# Fitting an antibody to a bacterial Ryr domain

How does an antibody grip a surface crowded with both positive and negative charge? The target, a bacterial ryanodine receptor Ryr domain-containing protein, presents helices and loops where glutamates and arginines surround a few hydrophobic side chains. Covering a charge strips away its water, and a partner that attracts one residue may repel the next.

All structures and binding effects described here are computed, and none is measured.

Target sequence: MDKEILEKLAERVHIRWMEKRLGEGWTFGPQRSDDEKEHPCLVPYEELTEIEKEYDRATARETLEVLDELGYDLVKRIDDKNR

Starting antibody variable domains: VH: QVQLVQSGAEVKKPGSSVKVSCKASGYTFTEYLLHWVRQAPGQGLEWIGYINPSYGIIEYNQKFKDKATITADESTNTAYMELSSLRSEDTAVYYCARFDWAFDYWGQGTLVTVSS VL: DIQMTQSPSTLSASVGDRVTITCSASSSVFYLHWYQQKPGKAPKLLIYTADNLASGVPARFSGSGSGTEFTLTISSLQPDDFATYYCHQVSSNGTTFGQGTKVEVK

Predicted complex (target, then binder):
Amino acid sequence: MDKEILEKLAERVHIRWMEKRLGEGWTFGPQRSDDEKEHPCLVPYEELTEIEKEYDRATARETLEVLDELGYDLVKRIDDKNR
Amino acid sequence: QVQLVQSGAEVKKPGSSVKVSCKASGYTFTEYLLHWVRQAPGQGLEWIGYINPSYGIIEYNQKFKDKATITADESTNTAYMELSSLRSEDTAVYYCARFDWAFDYWGQGTLVTVSS
Amino acid sequence: DIQMTQSPSTLSASVGDRVTITCSASSSVFYLHWYQQKPGKAPKLLIYTADNLASGVPARFSGSGSGTEFTLTISSLQPDDFATYYCHQVSSNGTTFGQGTKVEVK
Repeated sequence: MDKEILEKLAERVHIRWMEKRLGEGWTFGPQRSDDEKEHPCLVPYEELTEIEKEYDRATARETLEVLDELGYDLVKRIDDKNR
Repeated sequence: QVQLVQSGAEVKKPGSSVKVSCKASGYTFTEYLLHWVRQAPGQGLEWIGYINPSYGIIEYNQKFKDKATITADESTNTAYMELSSLRSEDTAVYYCARFDWAFDYWGQGTLVTVSS
Repeated sequence: DIQMTQSPSTLSASVGDRVTITCSASSSVFYLHWYQQKPGKAPKLLIYTADNLASGVPARFSGSGSGTEFTLTISSLQPDDFATYYCHQVSSNGTTFGQGTKVEVK
């Protein structure tokens, strides 16, 4: 599996989780507190530890496994897009 | 099937060093974190640190930051942990473990005995 | 650091007993796992993320709990279940194990 795909998917998993928490009134705190609605992972994906990122990667892997079970392949687009 | 095979037991004198190996097979070595955990005789489990072989990122438990050095060799699917300045309290079984949600596969353990 | 305290430290039980082991965290955790370890062997994953049964683990094992309090339950203890059990948390504050609970023959 392409590392870039997995990391991008993992980051999106994290972003969606953050958006939900922020919308529920949570903010960053160095220790999780449900009473204060504070969570240490309310930071950009790149600031997470590798253990925390690995949980996002695991979620992304499960998503890709479902696509494979349904008989879909990932095909990288090759074109002249400036990226 | 996933396997983690560790190097054999070691008997060491205080002040010396030891390097334990953990050879992975049955999965893509670089796709998972590989952790080290120790267990002193009659004691519980104590986390040492991990390596992400894909990026070469290493994290240590603060207690072991000056004791352990974790490395990996992607060409042989092998992780290593070197323990330096050994003391009698470093006598323990040292495990490697794959991280996938939890520690789902463990090596058989390597006993390191430090005695005069 | 998040401290994990297991209770009891040792439990004497008979085959057929319902066994409950608790794990208390010093602050709220989400990724809480359980392992079984027999003498001379590596730990074996039983339960991941509080209540998910690992592959190949008998249905008599179950986990529950959230926040700071978690339990491992063996509904009907079998001879193969005499072992030491560890809880394990993973969070941004670090990864730590409970001190262990030894389940031994009464």

Numbering is sequential along each chain. Each step edits the current lead, which at first is the starting design.

## 1. Heavy Y55E

What happens when a CDR-H2 tyrosine becomes glutamate? Heavy Y55E is predicted to weaken binding greatly and is dropped. The tyrosine lies against target E7, so an acid here plausibly meets repulsion. The variant cannot be placed reliably on the target, which leaves its contacts unknown.

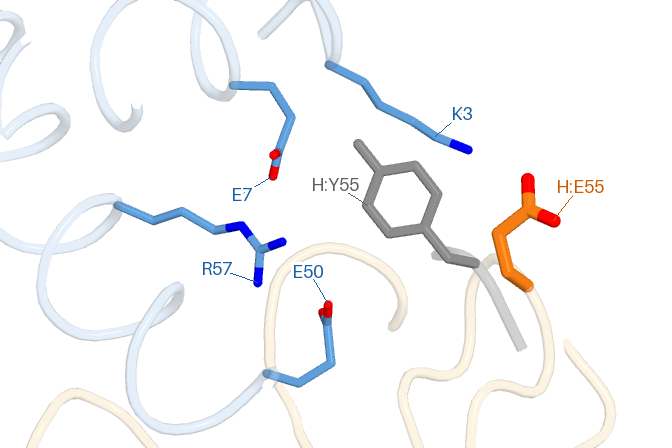
Heavy Y55E laid onto the earlier pose near target K3, E7, E50 and R57, with the old side chain gray, the new one orange and target residues blue. The close-ups each come from a single predicted structure, whose polar contacts are dashed; a bond that most other predictions lack is treated as absent in the text.

## 2. Heavy W101H, light F30D

Can polar residues replace large aromatics in CDR-H3 and CDR-L1? Heavy W101H with light F30D gives a predicted gain and becomes the current lead.

The histidine preserves tryptophan's packing against target Y55 and A58 and its backbone hydrogen bond to target Y55. Light F30 only grazes target R32, whereas aspartate forms a salt bridge with it and a hydrogen bond to target H39. That pairing is chemically favorable, though neither edit is tested alone.

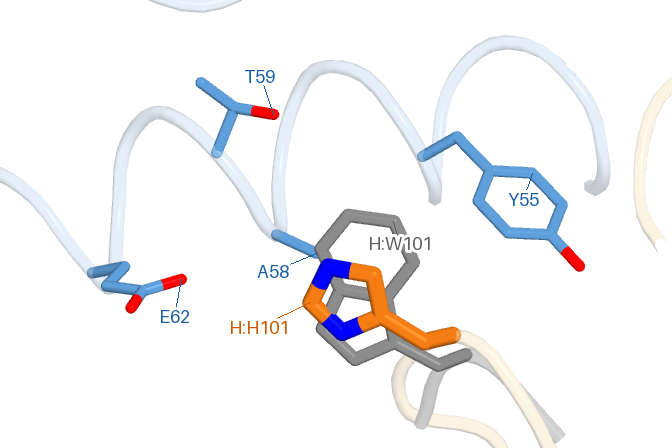
Heavy W101H beside target Y55, A58, T59 and E62.

## 3. Heavy N52L, light Y31I

How do branched hydrocarbons fare in CDR-H2 and CDR-L1? With heavy N52L and light Y31I, the modelled interface deteriorates sharply, and neither is kept. Leucine cannot make asparagine's hydrogen bond to target E50, perhaps leaving that acid short of a partner. The isoleucine still touches target Y55, but lacks the broad face of a ring.

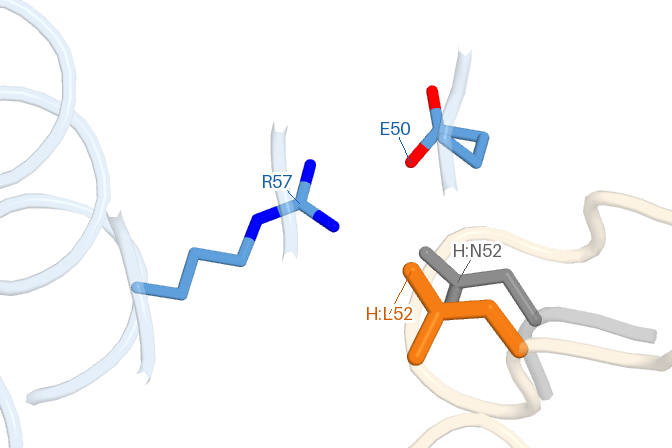
Heavy N52L beside target E50 and R57.

## 4. Heavy Y55K, light S28Y and Y31F

What about a positive charge in CDR-H2, with two aromatic edits in CDR-L1? Heavy Y55K with light S28Y and Y31F is expected to hurt, so the current lead stays.

The lysine forms a salt bridge with target E7 but also approaches target K53 and R57, whose like charges may offset the attraction. Light Y28 rests against target R32 and D34, and light F31 still meets target Y55. Any of the edits could contribute.

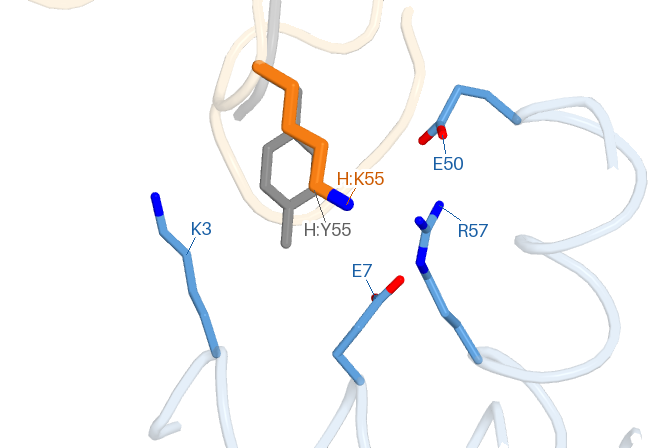
Heavy Y55K among target K3, E7, E50 and R57.

## 5. Heavy E31D and D100Y, light V90L

Suppose CDR-H1 gets a shorter acid, CDR-H3 a ring and CDR-L3 a longer hydrocarbon: what follows? Heavy E31D and D100Y with light V90L are predicted to strengthen binding, and all three join the current lead.

Heavy D31 gives up a hydrogen bond to the backbone of target M1 and gains a salt bridge with target R61. Where heavy D100 makes little contact, tyrosine lies across target A58, R61 and E65, hydrogen bonding to the last. Light L90 stays against target I51 and trades packing on target Y55 for a backbone hydrogen bond. Fuller engagement around target R61 may explain the group's gain.

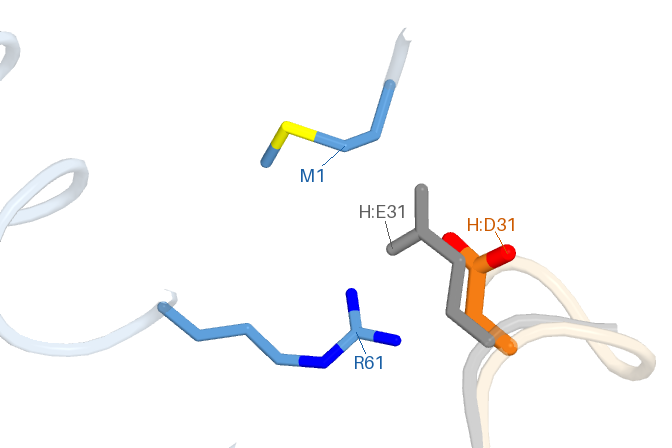
Heavy E31D beside target M1 and R61.

## 6. Heavy D31Y, Y32N and L33R

Can three consecutive CDR-H1 residues change together? Heavy D31Y, Y32N and L33R bring a large predicted loss and are discarded. No dependable bound arrangement emerges. The edits remove the acid and ring that hold target R61, and put a charge where leucine covers target E50, I51 and E54, so several causes are possible.

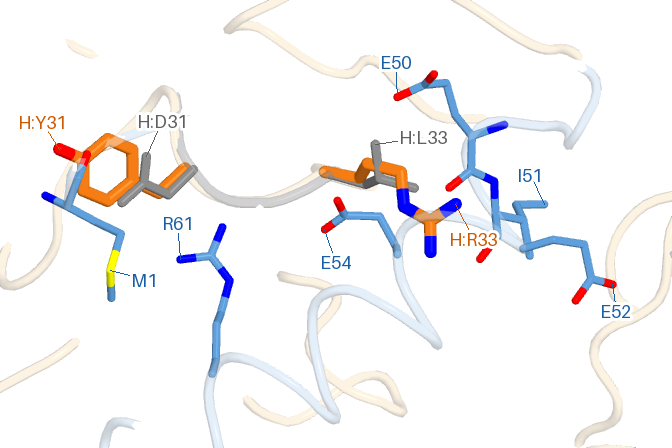
Heavy L33R and D31Y laid onto the earlier pose near target E50, I51, E54 and R61.

## 7. Light S91V

Does a small hydrophobic side chain matter at this CDR-L3 position? Light S91V leaves predicted binding about unchanged and is not adopted. Serine only skims target I51 and E52, and valine skims E52 alone. Elsewhere, heavy Y100 loses its hydrogen bond to target E65 while heavy Y50 gains one to the backbone of target E50. Such shifts may roughly cancel.

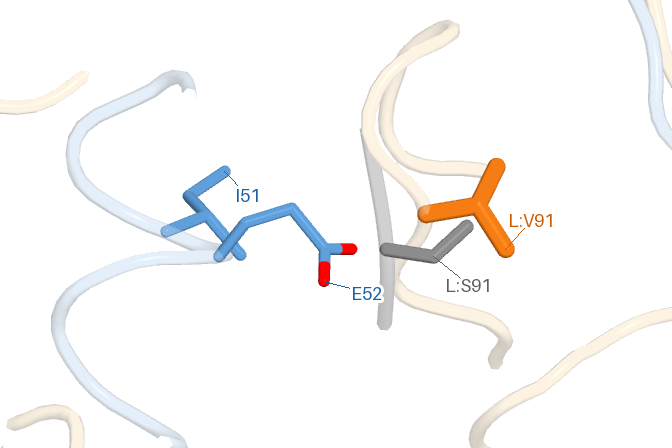
Light S91V beside target I51 and E52.

## 8. Heavy Y100M, light L90F and S91G

What if CDR-H3 gives up a ring while CDR-L3 takes a ring and a glycine? Heavy Y100M with light L90F and S91G is expected to hurt badly and is set aside.

Methionine settles against target E62, abandoning tyrosine's contacts with target A58, R61 and E65. Light F90 meets target I51 and Y55 but loses the backbone hydrogen bond, and glycine may loosen the loop. Their individual effects cannot be separated.

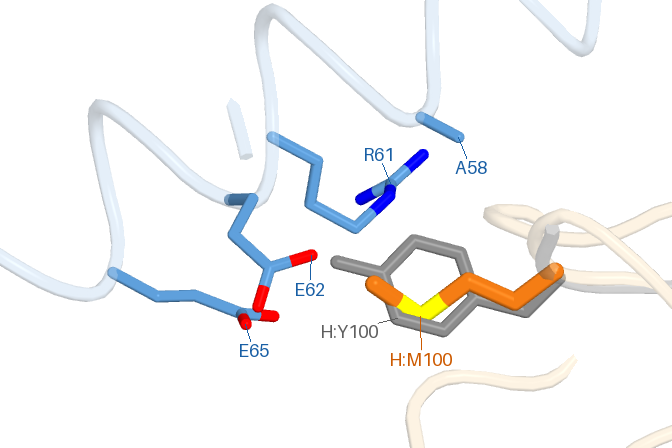
Heavy Y100M beside target A58, R61, E62 and E65.

## 9. Heavy D31N and Y32I

Will an amide and a branched side chain serve in CDR-H1? The modelled interface deteriorates with heavy D31N and Y32I, and the current lead stands. Asparagine keeps the backbone hydrogen bond to target R61 but has no charge for a salt bridge, while isoleucine hardly reaches that arginine. Target R61 appears to prefer an acid and a ring together.

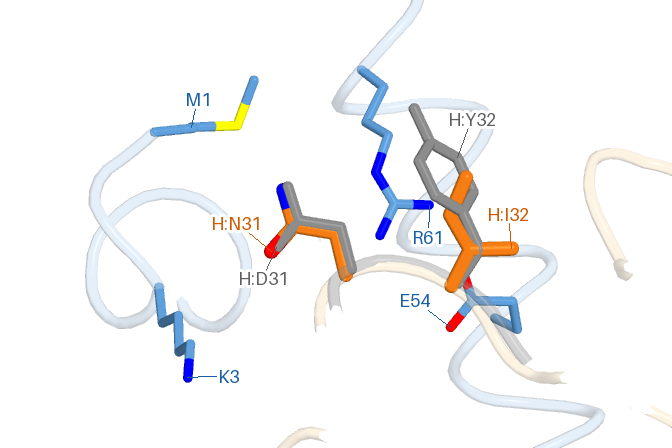
Heavy D31N and Y32I near target M1, K3, E54 and R61.

## 10. Light Y31I

What does light Y31I do on its own? This CDR-L1 edit is predicted to weaken binding and is left out. Both side chains pack against target Y55, so the ring may simply fit better. Heavy Y32 and Y100 also lose contact with target R61, but that happens in step 7 without a penalty, so the contacts do not settle the cause.

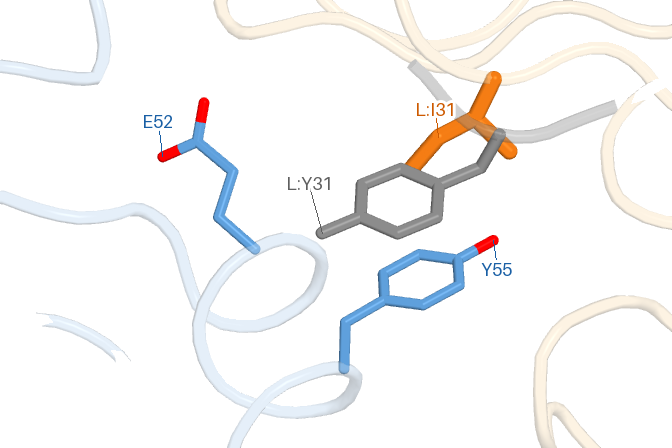
Light Y31I beside target E52 and Y55.

## 11. Heavy F99Y

What is one added hydroxyl worth in CDR-H3? Heavy F99Y yields a predicted loss and is not retained. The ring still lies against target E54 and Y55 and adds a hydrogen bond to the latter. However, heavy D31 loses its salt bridge with target R61, and heavy Y100 shifts from target R61 and E65 to E62. Accommodating the hydroxyl may cost more than its bond returns.

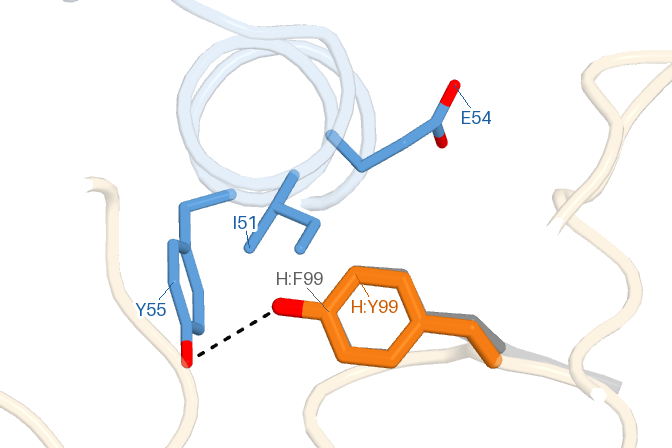
Heavy F99Y beside target I51, E54 and Y55.

## 12. Heavy Y100E, light S28E and H33Y

How do two new acids and a larger CDR-L1 ring fare? Heavy Y100E with light S28E and H33Y is predicted to weaken binding substantially, and the set is dropped.

Heavy E100 forms a salt bridge with target R61, but heavy D31 loses its own, so the arginine merely changes partners. Light E28 puts negative charge beside target D34, where serine offers a hydrogen bond, making repulsion likely. Light Y33 preserves histidine's contacts with target Y55.

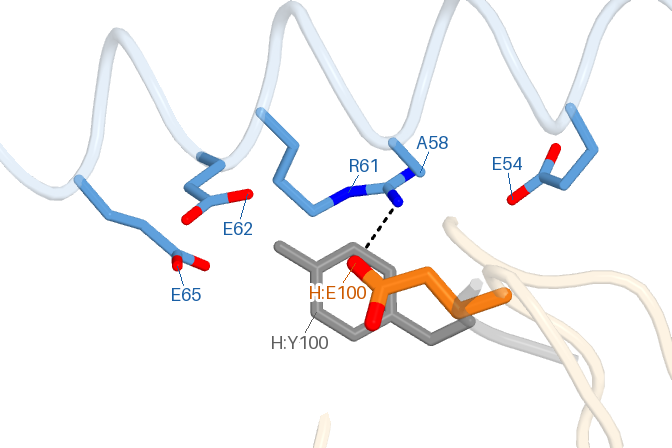
Heavy Y100E among target E54, A58, R61, E62 and E65.

## 13. Heavy Y50N, light D30N

Can asparagine stand in for both a CDR-H2 ring and a CDR-L1 acid? Heavy Y50N and light D30N are expected to hurt and go no further. Heavy N50 loses the ring's packing against target E50 and I51. Light N30 hydrogen bonds to target E52 but forfeits salt bridges with target R21 and R32, along with its hold on target H39. Either loss could matter.

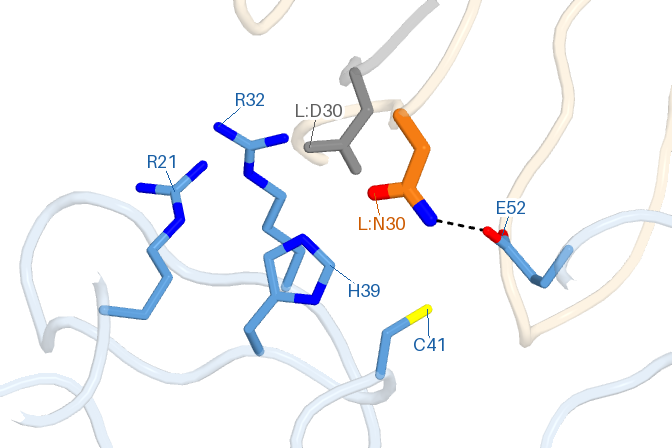
Light D30N among target R21, R32, H39, C41 and E52.

## 14. Heavy Y32F and H101L, light L90R

What comes of two less polar heavy-chain residues and an arginine in CDR-L3? Heavy Y32F and H101L with light L90R produce a large predicted loss, leaving the current lead in place.

Heavy F32 and L101 maintain packing against target R61 and A58, respectively. Light R90 lies against target I51 and Y55 with no salt bridge, which suggests a costly buried charge. Light S92 also loses a hydrogen bond to target E52, as does heavy Y100 to target E65.

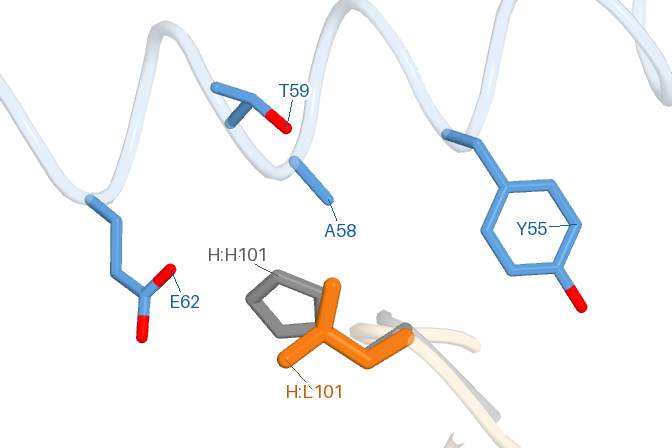
Heavy H101L beside target Y55, A58, T59 and E62.

## 15. Heavy I57R, light Y31N and Y48F

What if CDR-H2, CDR-L1 and the light framework change at once? Under heavy I57R with light Y31N and Y48F, the modelled interface deteriorates severely, and none is kept.

Arginine might seem a natural partner for target E50, which heavy I57 touches, but the variant's placement is too uncertain to show any pairing. Removing the light Y31 ring from target Y55 may contribute, as step 10 suggests. Light Y48 only brushes target E62 to begin with.

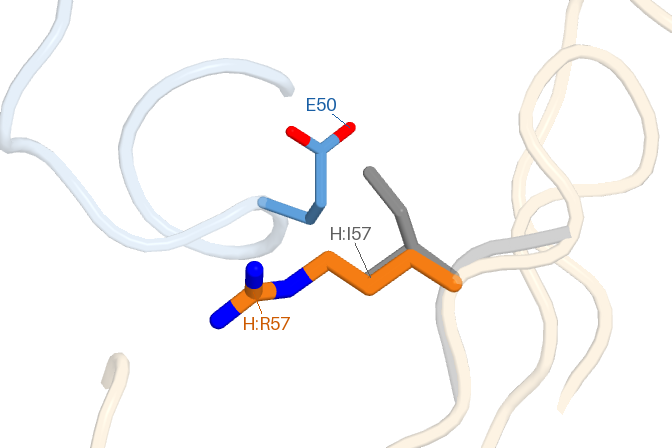
Heavy I57R laid onto the earlier pose beside target E50.

## 16. Light S91D

How does an acid fare in place of this CDR-L3 serine? With light S91D the modelled interface improves, and the variant becomes the current lead.

Like serine, aspartate scarcely contacts target I51 and E52, so its own contacts do not explain the gain. Heavy H35 and F99 now pack against target I51, hinting at an indirect adjustment. The gain comes even though light D30 now sits near the like charge of target E52.

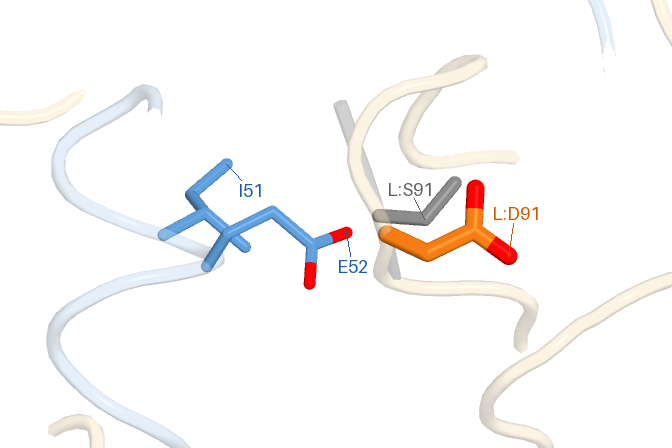
Light S91D beside target I51 and E52.

## 17. Heavy Y55F and F99W, light L90Y

Do bulkier aromatics suit CDR-H3 and CDR-L3, with one less hydroxyl in CDR-H2? Heavy Y55F and F99W with light L90Y are predicted to weaken binding greatly and are discarded.

Heavy F55 rests against target E7, and heavy W99 keeps phenylalanine's partners, target I51, E54 and Y55. Yet light Y90 loses the backbone hydrogen bond to target Y55, and heavy D31 loses its salt bridge with target R61. Extra bulk in the middle may displace the surrounding loops.

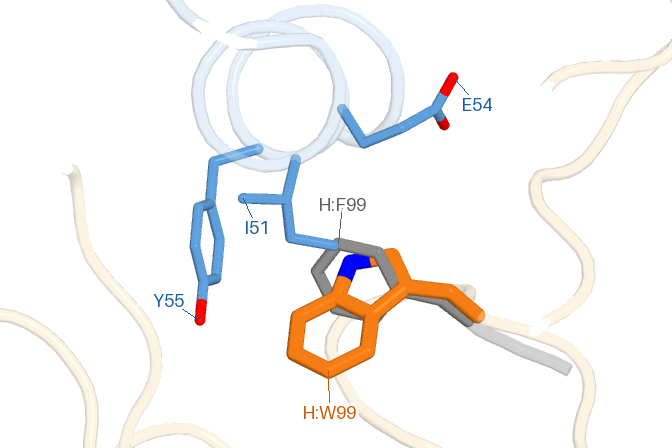
Heavy F99W beside target I51, E54 and Y55.

## What this target wants

Which design comes out ahead? It is the one from step 16, with a large predicted gain over the start. It carries heavy E31D, D100Y and W101H, and light F30D, V90L and S91D.

Final sequences: VH: QVQLVQSGAEVKKPGSSVKVSCKASGYTFTDYLLHWVRQAPGQGLEWIGYINPSYGIIEYNQKFKDKATITADESTNTAYMELSSLRSEDTAVYYCARFYHAFDYWGQGTLVTVSS VL: DIQMTQSPSTLSASVGDRVTITCSASSSVDYLHWYQQKPGKAPKLLIYTADNLASGVPARFSGSGSGTEFTLTISSLQPDDFATYYCHQLDSNGTTFGQGTKVEVK

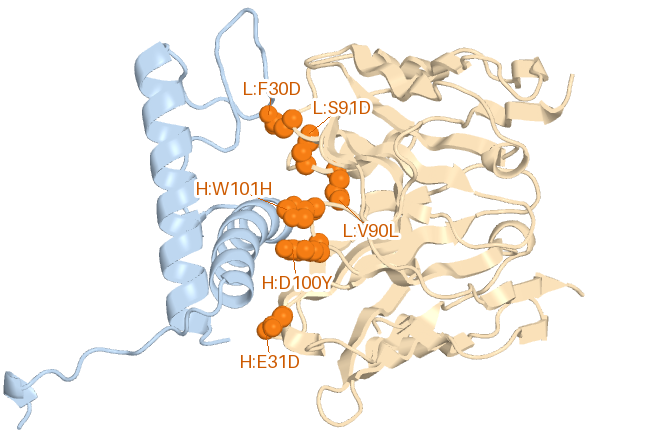
The whole final complex, with the target pale blue, the binder pale orange and side chains that differ from the start as orange spheres.

The predictions favor a closely fitted, largely hydrophobic center. Heavy L33, H35, Y50 and F99 and light L90 gather around target I51, while heavy F99 and light Y31 and H33 meet target Y55. Single edits support phenylalanine over tyrosine at heavy 99 and tyrosine over isoleucine at light 31.

Around that center, they favor short acids facing arginines: heavy D31 at target R61, supported by the rings of heavy Y32 and Y100, and light D30 at target R32 and H39. Neutral hydrogen-bond donors face the target's acids, with heavy N52 at E50, heavy Y100 at E65, light S28 at D34 and light S92 at E52. These preferences rest on modelled contacts and grouped edits. Aspartate at light 91 is favored on its own, for unclear reasons.

The predictions argue against a charge at heavy 55, an acid beside target D34, and combinations that put arginine or extra aromatic bulk against target I51 and Y55. They also discourage stripping the acid and rings from around target R61, even when a new contact appears in exchange.